Substitutions in an antibody Fv designed against translation initiation factor 1A 2

The starting design was an antibody Fv modelled with a loop of its target, translation initiation factor 1A 2, lodged between the VH and VL domains. All structures and outcomes described here were computed, and none was tested experimentally.

Starting design: VH: QVQLVQSGAEVKKPGASVKVSCKAFGYTFKKTSSHWVRQAPGQGLEWVGWINPESGWTRYAQKFQGRVTMTRDTSISTAYMELSRLRSDDTAVYYCARHNPSTWTPDISWGQGTMVTVSS VL: DIQMTQSPSSVSASVGDRVTIACQASQYLFYTLNWYQQRPGKAPQLLIYAADNLQSGVPSRFSGSGSGTDFTLTINSLQPEDFATYYCQQIIKPPITFGGGTKLEIK

Target: MSEESGRRNLRMPSDDEMFAVVVEHNGGNHVRVRCQDGENRMGRIPGRMKYRTWINEGDVVLVEPWAWQDEKANIEWRYSEQDAEQLRTEGHIK

Numbering is sequential along each chain; binder residues are labelled VH or VL, and unlabelled residues belong to the target. Trp68 sat among VH His35, Val37, Ala97, Ile108 and Trp110 and VL Tyr36, Gln89, Ile91 and Ile96, while the CDR-L3 backbone hydrogen-bonded to that of Ala67 and Trp68. Salt bridges joined VH Arg59 to Asp16 and VL Lys93 to Glu64.

Trial 1 made VL Ala51Glu in CDR-L2, where the alanine had no persistent target contact. Predicted affinity decreased relative to the start. No reliable complex emerged, leaving the cause unclear.

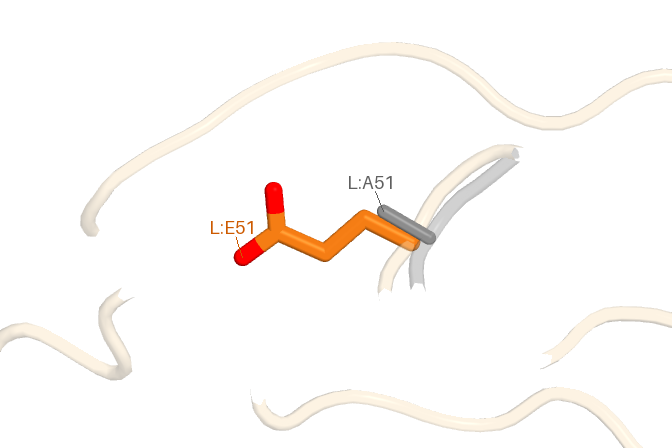
VL Ala51Glu, with no target residue near enough to draw; close-ups show old side chains in gray, new ones in orange and target residues in blue. Each close-up shows one of several predicted models, with close polar atoms joined by dashes; a bond that most other predictions lack is treated as absent in the text.

Trial 2 combined that substitution with one in CDR-L1, as VL Phe30Asp/Ala51Glu; the phenylalanine had grazed Arg44 and Arg48. The computed verdict was improvement, and both were carried forward. VL Asp30 formed a salt bridge with Arg44, as did VL Lys93 with Asp16, while VL Glu51 found no lasting partner. Since the glutamate alone had been unfavorable, the gain probably came from placing aspartate beside a basic patch.

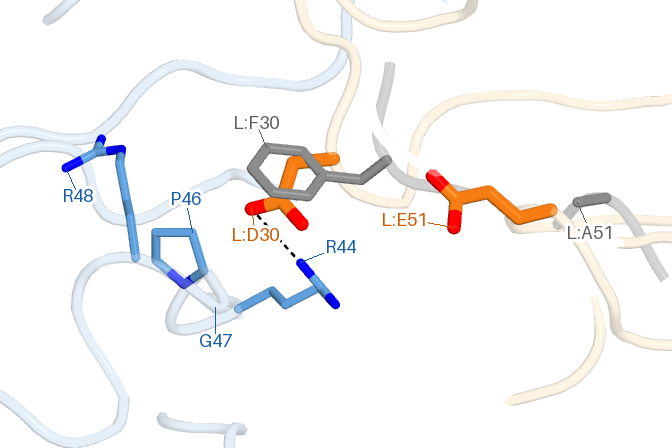
VL Phe30Asp/Ala51Glu with Arg44, Pro46, Gly47 and Arg48.

Trial 3 introduced VL Ile96Trp in CDR-L3, where isoleucine lay against Ala67 and Trp68. The variant was predicted to bind far less readily than the best design so far. It could not be placed reliably, perhaps because the added indole competed with Trp68 for space.

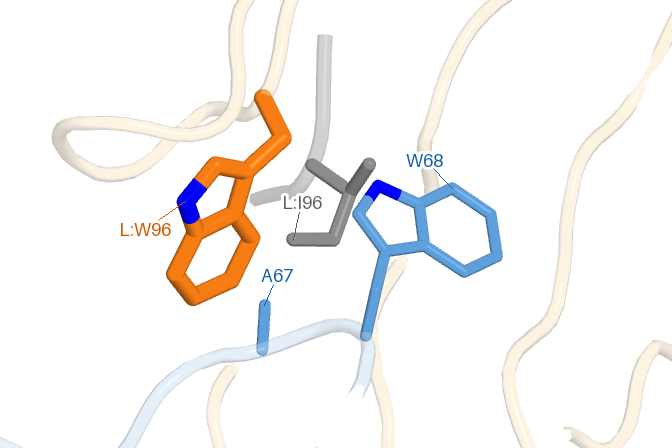
VL Ile96Trp with Ala67 and Trp68.

Trial 4 tested VH Arg59Gln/Ile108Phe. The CDR-H2 arginine had no stable partner at this stage, and the CDR-H3 isoleucine touched Trp68. The prediction was a greatly impaired binder, with no dependable binding mode. A rigid phenyl ring may have crowded Trp68, although neither substitution was tested alone.

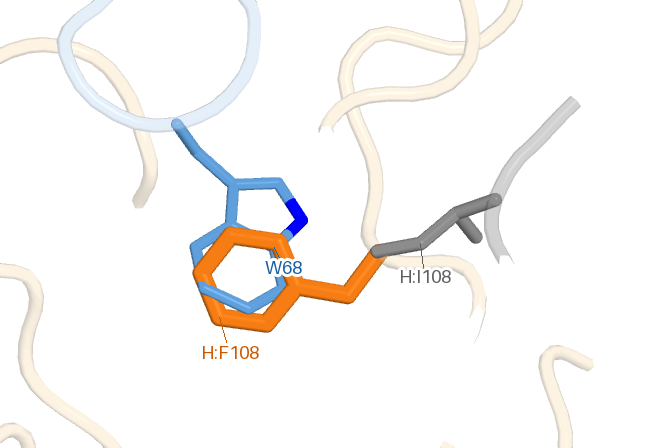
VH Ile108Phe with Trp68, the variant superposed on the earlier pose.

Trial 5, VL Asp30Met/Gln89Met, replaced the aspartate paired with Arg44 and a CDR-L3 glutamine beside Trp68. Modelled affinity fell sharply, and the geometry of the complex became uncertain. Loss of the charge, disturbance of the pocket, or both could have been responsible.

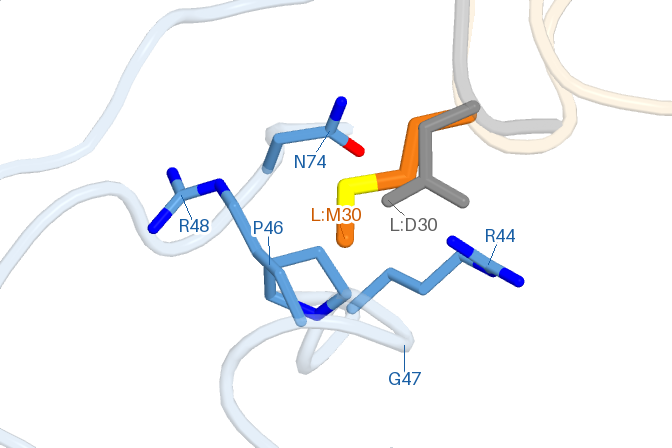
VL Asp30Met near Arg44, Gly47 and Arg48, superposed on the earlier pose.

Trial 6 made VL Ile92Phe in CDR-L3. The isoleucine rested on Glu64 and Trp66 and shared a backbone hydrogen bond with Ala67. The predicted verdict was severe impairment. No convincing complex was obtained; the ring may have fitted poorly where the two backbones had to meet.

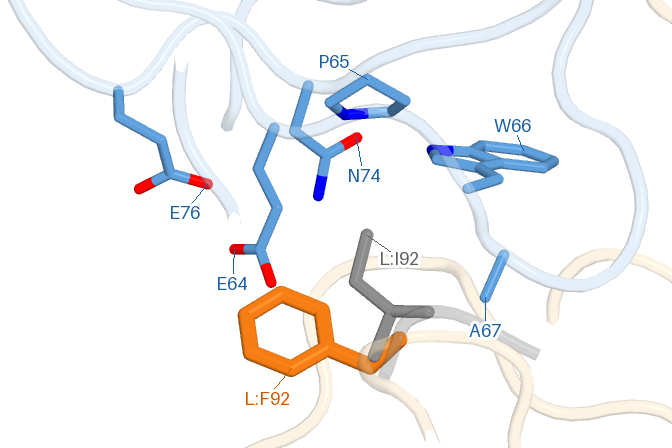
VL Ile92Phe near Glu64, Trp66 and Ala67, superposed on the earlier pose.

Trial 7 introduced VH Trp104Asp in CDR-H3, where tryptophan leaned on His30 and made a backbone hydrogen bond to Lys72. The Fv was now expected to bind much less readily. Its placement was unresolved, plausibly because a small, charged side chain could not replace a broad aromatic surface.

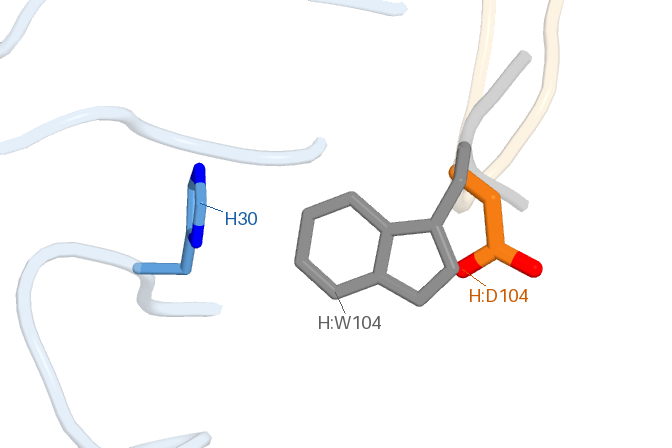
VH Trp104Asp with His30, superposed on the earlier pose.

Trial 8, VH His35Trp/Trp104His, changed the same tryptophan and a CDR-H1 histidine that touched Trp68 and hydrogen-bonded to its backbone. This was computed to be a far poorer binder, without a well-defined orientation. Added bulk in the pocket and a smaller ring near His30 could each have contributed.

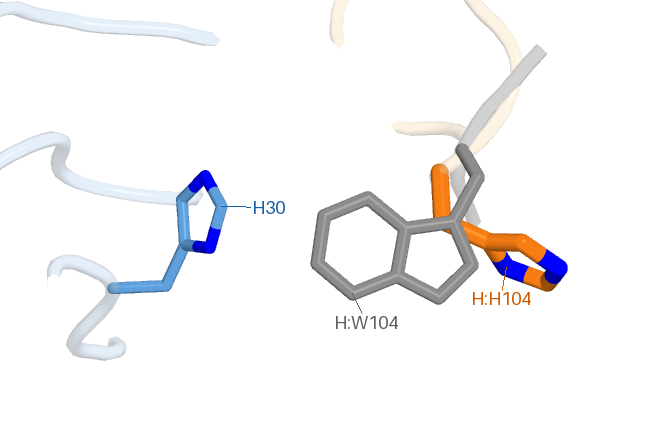
VH Trp104His with His30, superposed on the earlier pose.

Trial 9 tested VL Tyr31Val in CDR-L1, where tyrosine lay against Arg44. Predicted affinity increased, making this the best design so far. Valine only brushed Arg44, but VL Glu51 now contacted that arginine and hydrogen-bonded to Asn29, and VL Ala50 met Trp66. VL Lys93 lost its bridge to Asp16. Removing the large ring apparently let CDR-L2 approach the target.

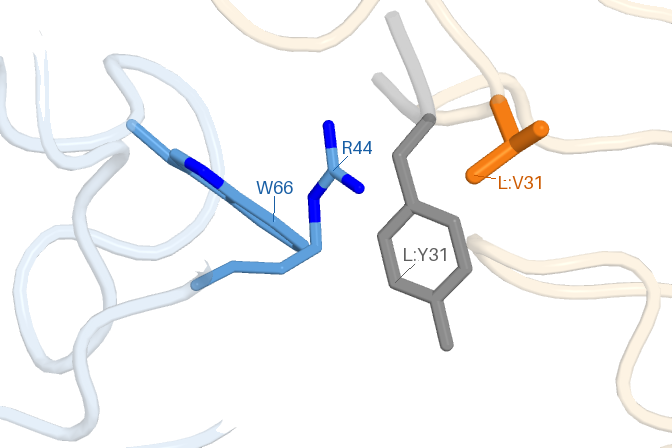
VL Tyr31Val with Arg44 and Trp66.

Trial 10 made VL Thr32Ser at the next position, which touched Arg44 and Trp66. The computed verdict was substantial impairment. Serine only skimmed Arg44 and Asn74, and the recently gained CDR-L2 contacts disappeared. New contacts elsewhere, including VH Trp104 with Trp66, did not compensate. The threonine methyl group probably helped seat this side of the interface.

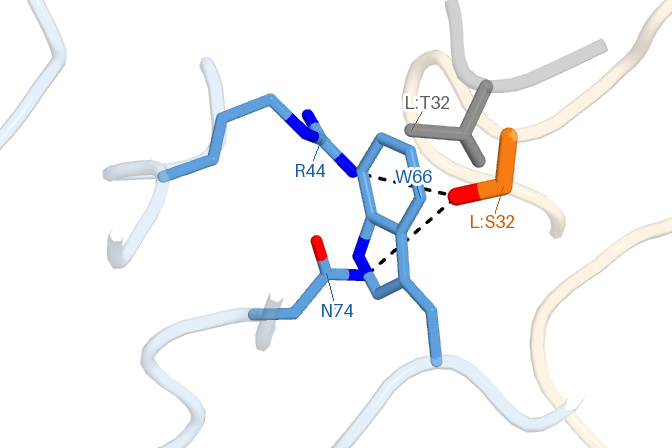
VL Thr32Ser with Arg44, Trp66 and Asn74.

Trial 11, VH Ile108Asp, replaced the CDR-H3 isoleucine flanking Trp68. The variant was modelled as binding far less readily and had no trustworthy pose. Burying a short carboxylate beside the indole would probably cost both hydration and nonpolar contact.

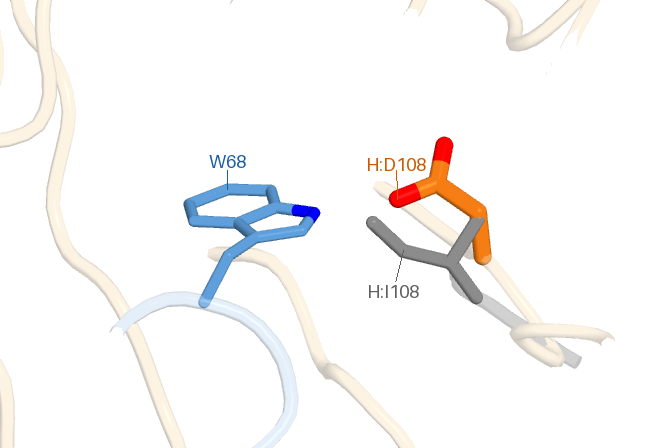
VH Ile108Asp with Trp68, superposed on the earlier pose.

Trial 12 introduced VL Asp30Glu, where aspartate paired with Arg44 and hydrogen-bonded to the Gly47 backbone. The prediction was a roughly equivalent binder, and aspartate was retained. Glutamate preserved both interactions and also touched Pro46, suggesting that charge mattered more than length here.

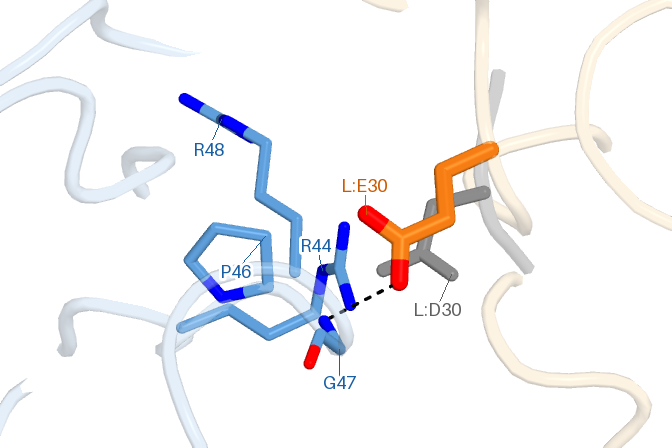
VL Asp30Glu with Arg44, Pro46, Gly47 and Arg48.

Trial 13 tested VL Gln89Trp/Ile96Trp. Both original residues bordered Trp68, and the isoleucine also met Ala67. Computed affinity dropped steeply, and no credible complex resulted. The pocket was probably overfilled, but VL Ile96Trp had been very damaging alone, so the effect of its companion remained unknown.

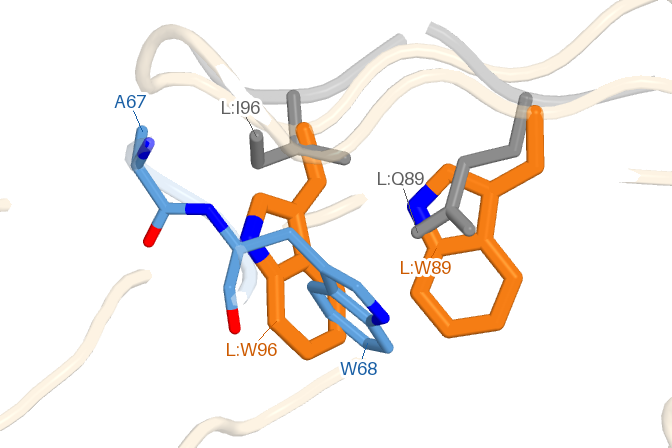
VL Gln89Trp/Ile96Trp with Ala67 and Trp68, superposed on the earlier pose.

Trial 14 made VH Ser33Thr/Trp104Tyr. The CDR-H1 serine grazed Asp70, and the tryptophan by then rested on Met42. The predicted verdict was impairment. Threonine kept the marginal contact, tyrosine held no consistent one, and Asp16 switched from VH Arg59 to VL Lys93. The smaller ring may have lacked reach, though the two substitutions were not separated.

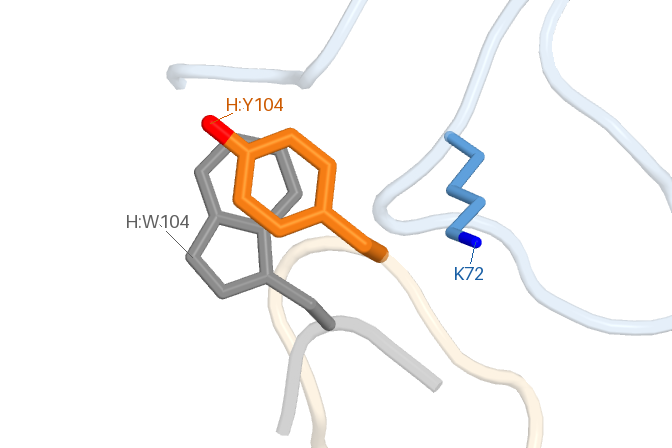
VH Trp104Tyr with Lys72, the earlier binder superposed on the new pose.

Trial 15, VH Arg59His, replaced an arginine that was bridged to Asp16 in the best design so far. The Fv was expected to bind less readily. Histidine, shorter and mostly neutral, did not engage the target. VL Lys93 again took up Asp16, apparently an inadequate replacement.

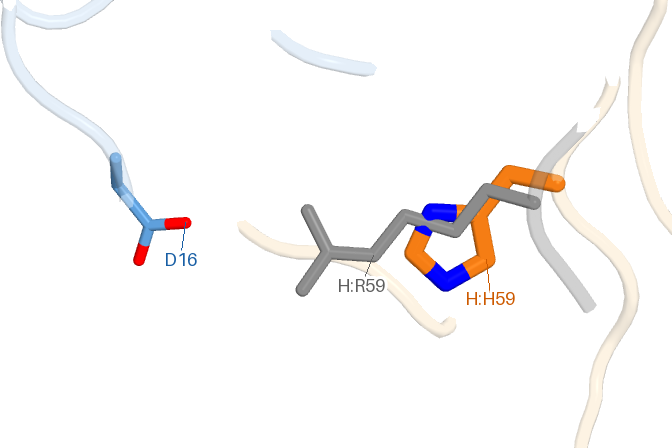
VH Arg59His with Asp16.

Trial 16 introduced VH Pro101Arg/VL Pro94Tyr. The CDR-H3 proline had no persistent contact at this point, while the CDR-L3 proline touched Ala67. The prediction was an improved binder, and both were kept. Tyrosine maintained the Ala67 contact and arginine just reached Glu71. Elsewhere, VH Trp50 settled against Asp70 and VH Thr103 gained a backbone hydrogen bond to Lys72. Replacing the prolines may have let the loops adjust, but neither substitution could be credited individually.

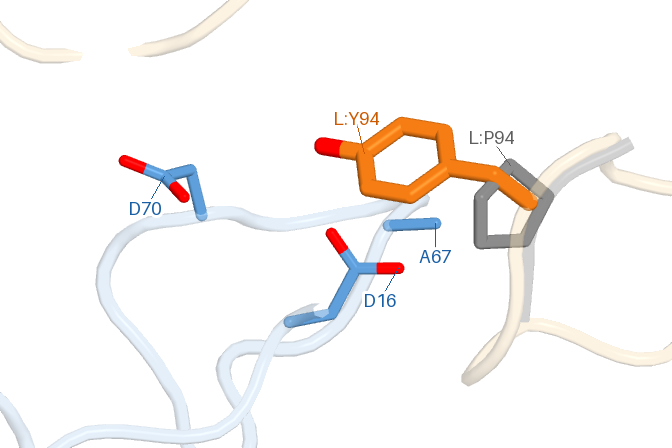
VL Pro94Tyr with Asp16, Ala67 and Asp70.

Trial 17 tested VH Thr103Ser/VL Ile92Arg. The threonine made that bond to Lys72; the isoleucine lay on Trp66 and paired with the Ala67 backbone. Predicted affinity decreased. Serine lost the Lys72 bond, and VH Trp104 moved from His30 to Arg32. The new arginine kept the backbone pairing and bridged to Glu64 and Glu76, but left Trp66 and approached the like-charged Arg48. The added salt bridges seemingly did not offset the combined losses.

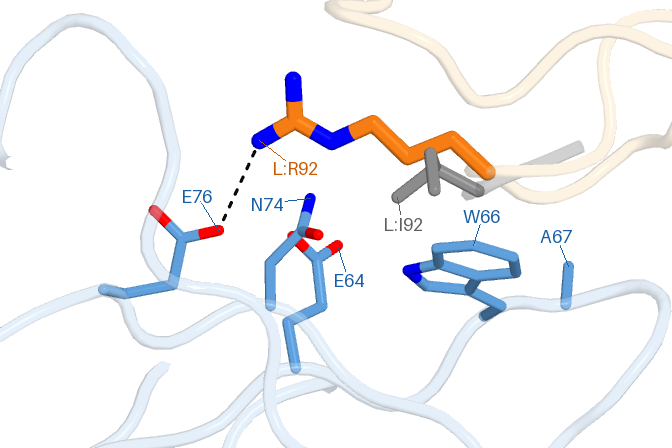
VL Ile92Arg with Glu64, Trp66, Ala67 and Glu76.

Trial 18, VH Thr103Ser/Ile108Arg, changed the same threonine and an isoleucine now only lightly touching Trp68. The computed verdict was essentially no change, and the pair was not adopted. Arginine lay against Trp68 and hydrogen-bonded to its backbone, taking over from VH His99, which turned to Glu71. The bonds from VH Thr103 to Lys72 and VH Trp104 to His30 were lost, so gains and losses may have cancelled.

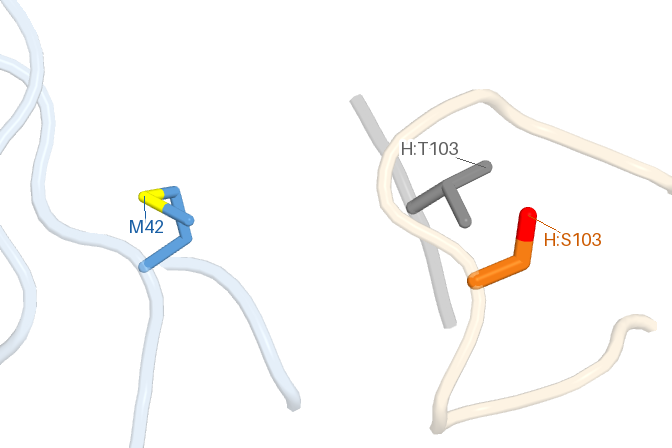
VH Thr103Ser with Met42.

The best design overall came from trial 16 and carried VH Pro101Arg and VL Phe30Asp/Tyr31Val/Ala51Glu/Pro94Tyr. It was predicted to bind far better than the start, with a confidently modelled interface.

Final design: VH: QVQLVQSGAEVKKPGASVKVSCKAFGYTFKKTSSHWVRQAPGQGLEWVGWINPESGWTRYAQKFQGRVTMTRDTSISTAYMELSRLRSDDTAVYYCARHNRSTWTPDISWGQGTMVTVSS VL: DIQMTQSPSSVSASVGDRVTIACQASQYLDVTLNWYQQRPGKAPQLLIYAEDNLQSGVPSRFSGSGSGTDFTLTINSLQPEDFATYYCQQIIKYPITFGGGTKLEIK

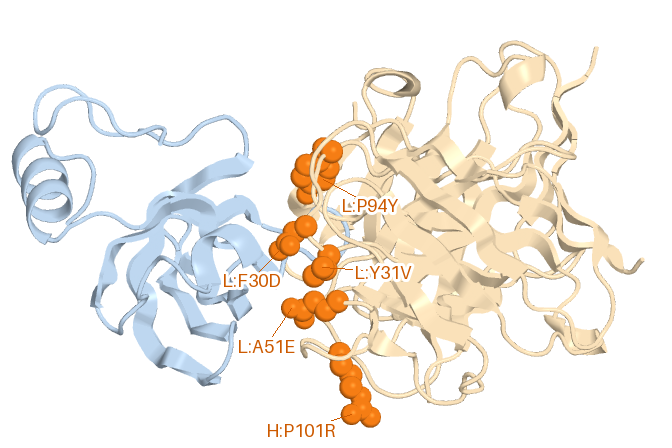
The final complex, with the target in pale blue, the binder in pale orange and side chains differing from the start as orange spheres.

Taken together, the predictions favored a snug pocket for Trp68, with hydrogen bonds from VH His35 and VL Tyr36, aliphatic side chains at VL 91, 92 and 96, and the CDR-L3 backbone paired with the target loop. Around Arg44 they favored an acid at VL 30, a compact valine at VL 31 and threonine at VL 32, a setting in which VL Glu51 also came to form a salt bridge. They preferred tryptophan at VH 104, spread over the strands bearing His30, Met42 and Lys72, arginine at VH 59 opposite Asp16, and joint replacement of the prolines at VH 101 and VL 94 by arginine and tyrosine. They argued against bulky aromatics at VL 92 or 96, aspartate at VH 108, and smaller side chains at VL 32 or VH 104.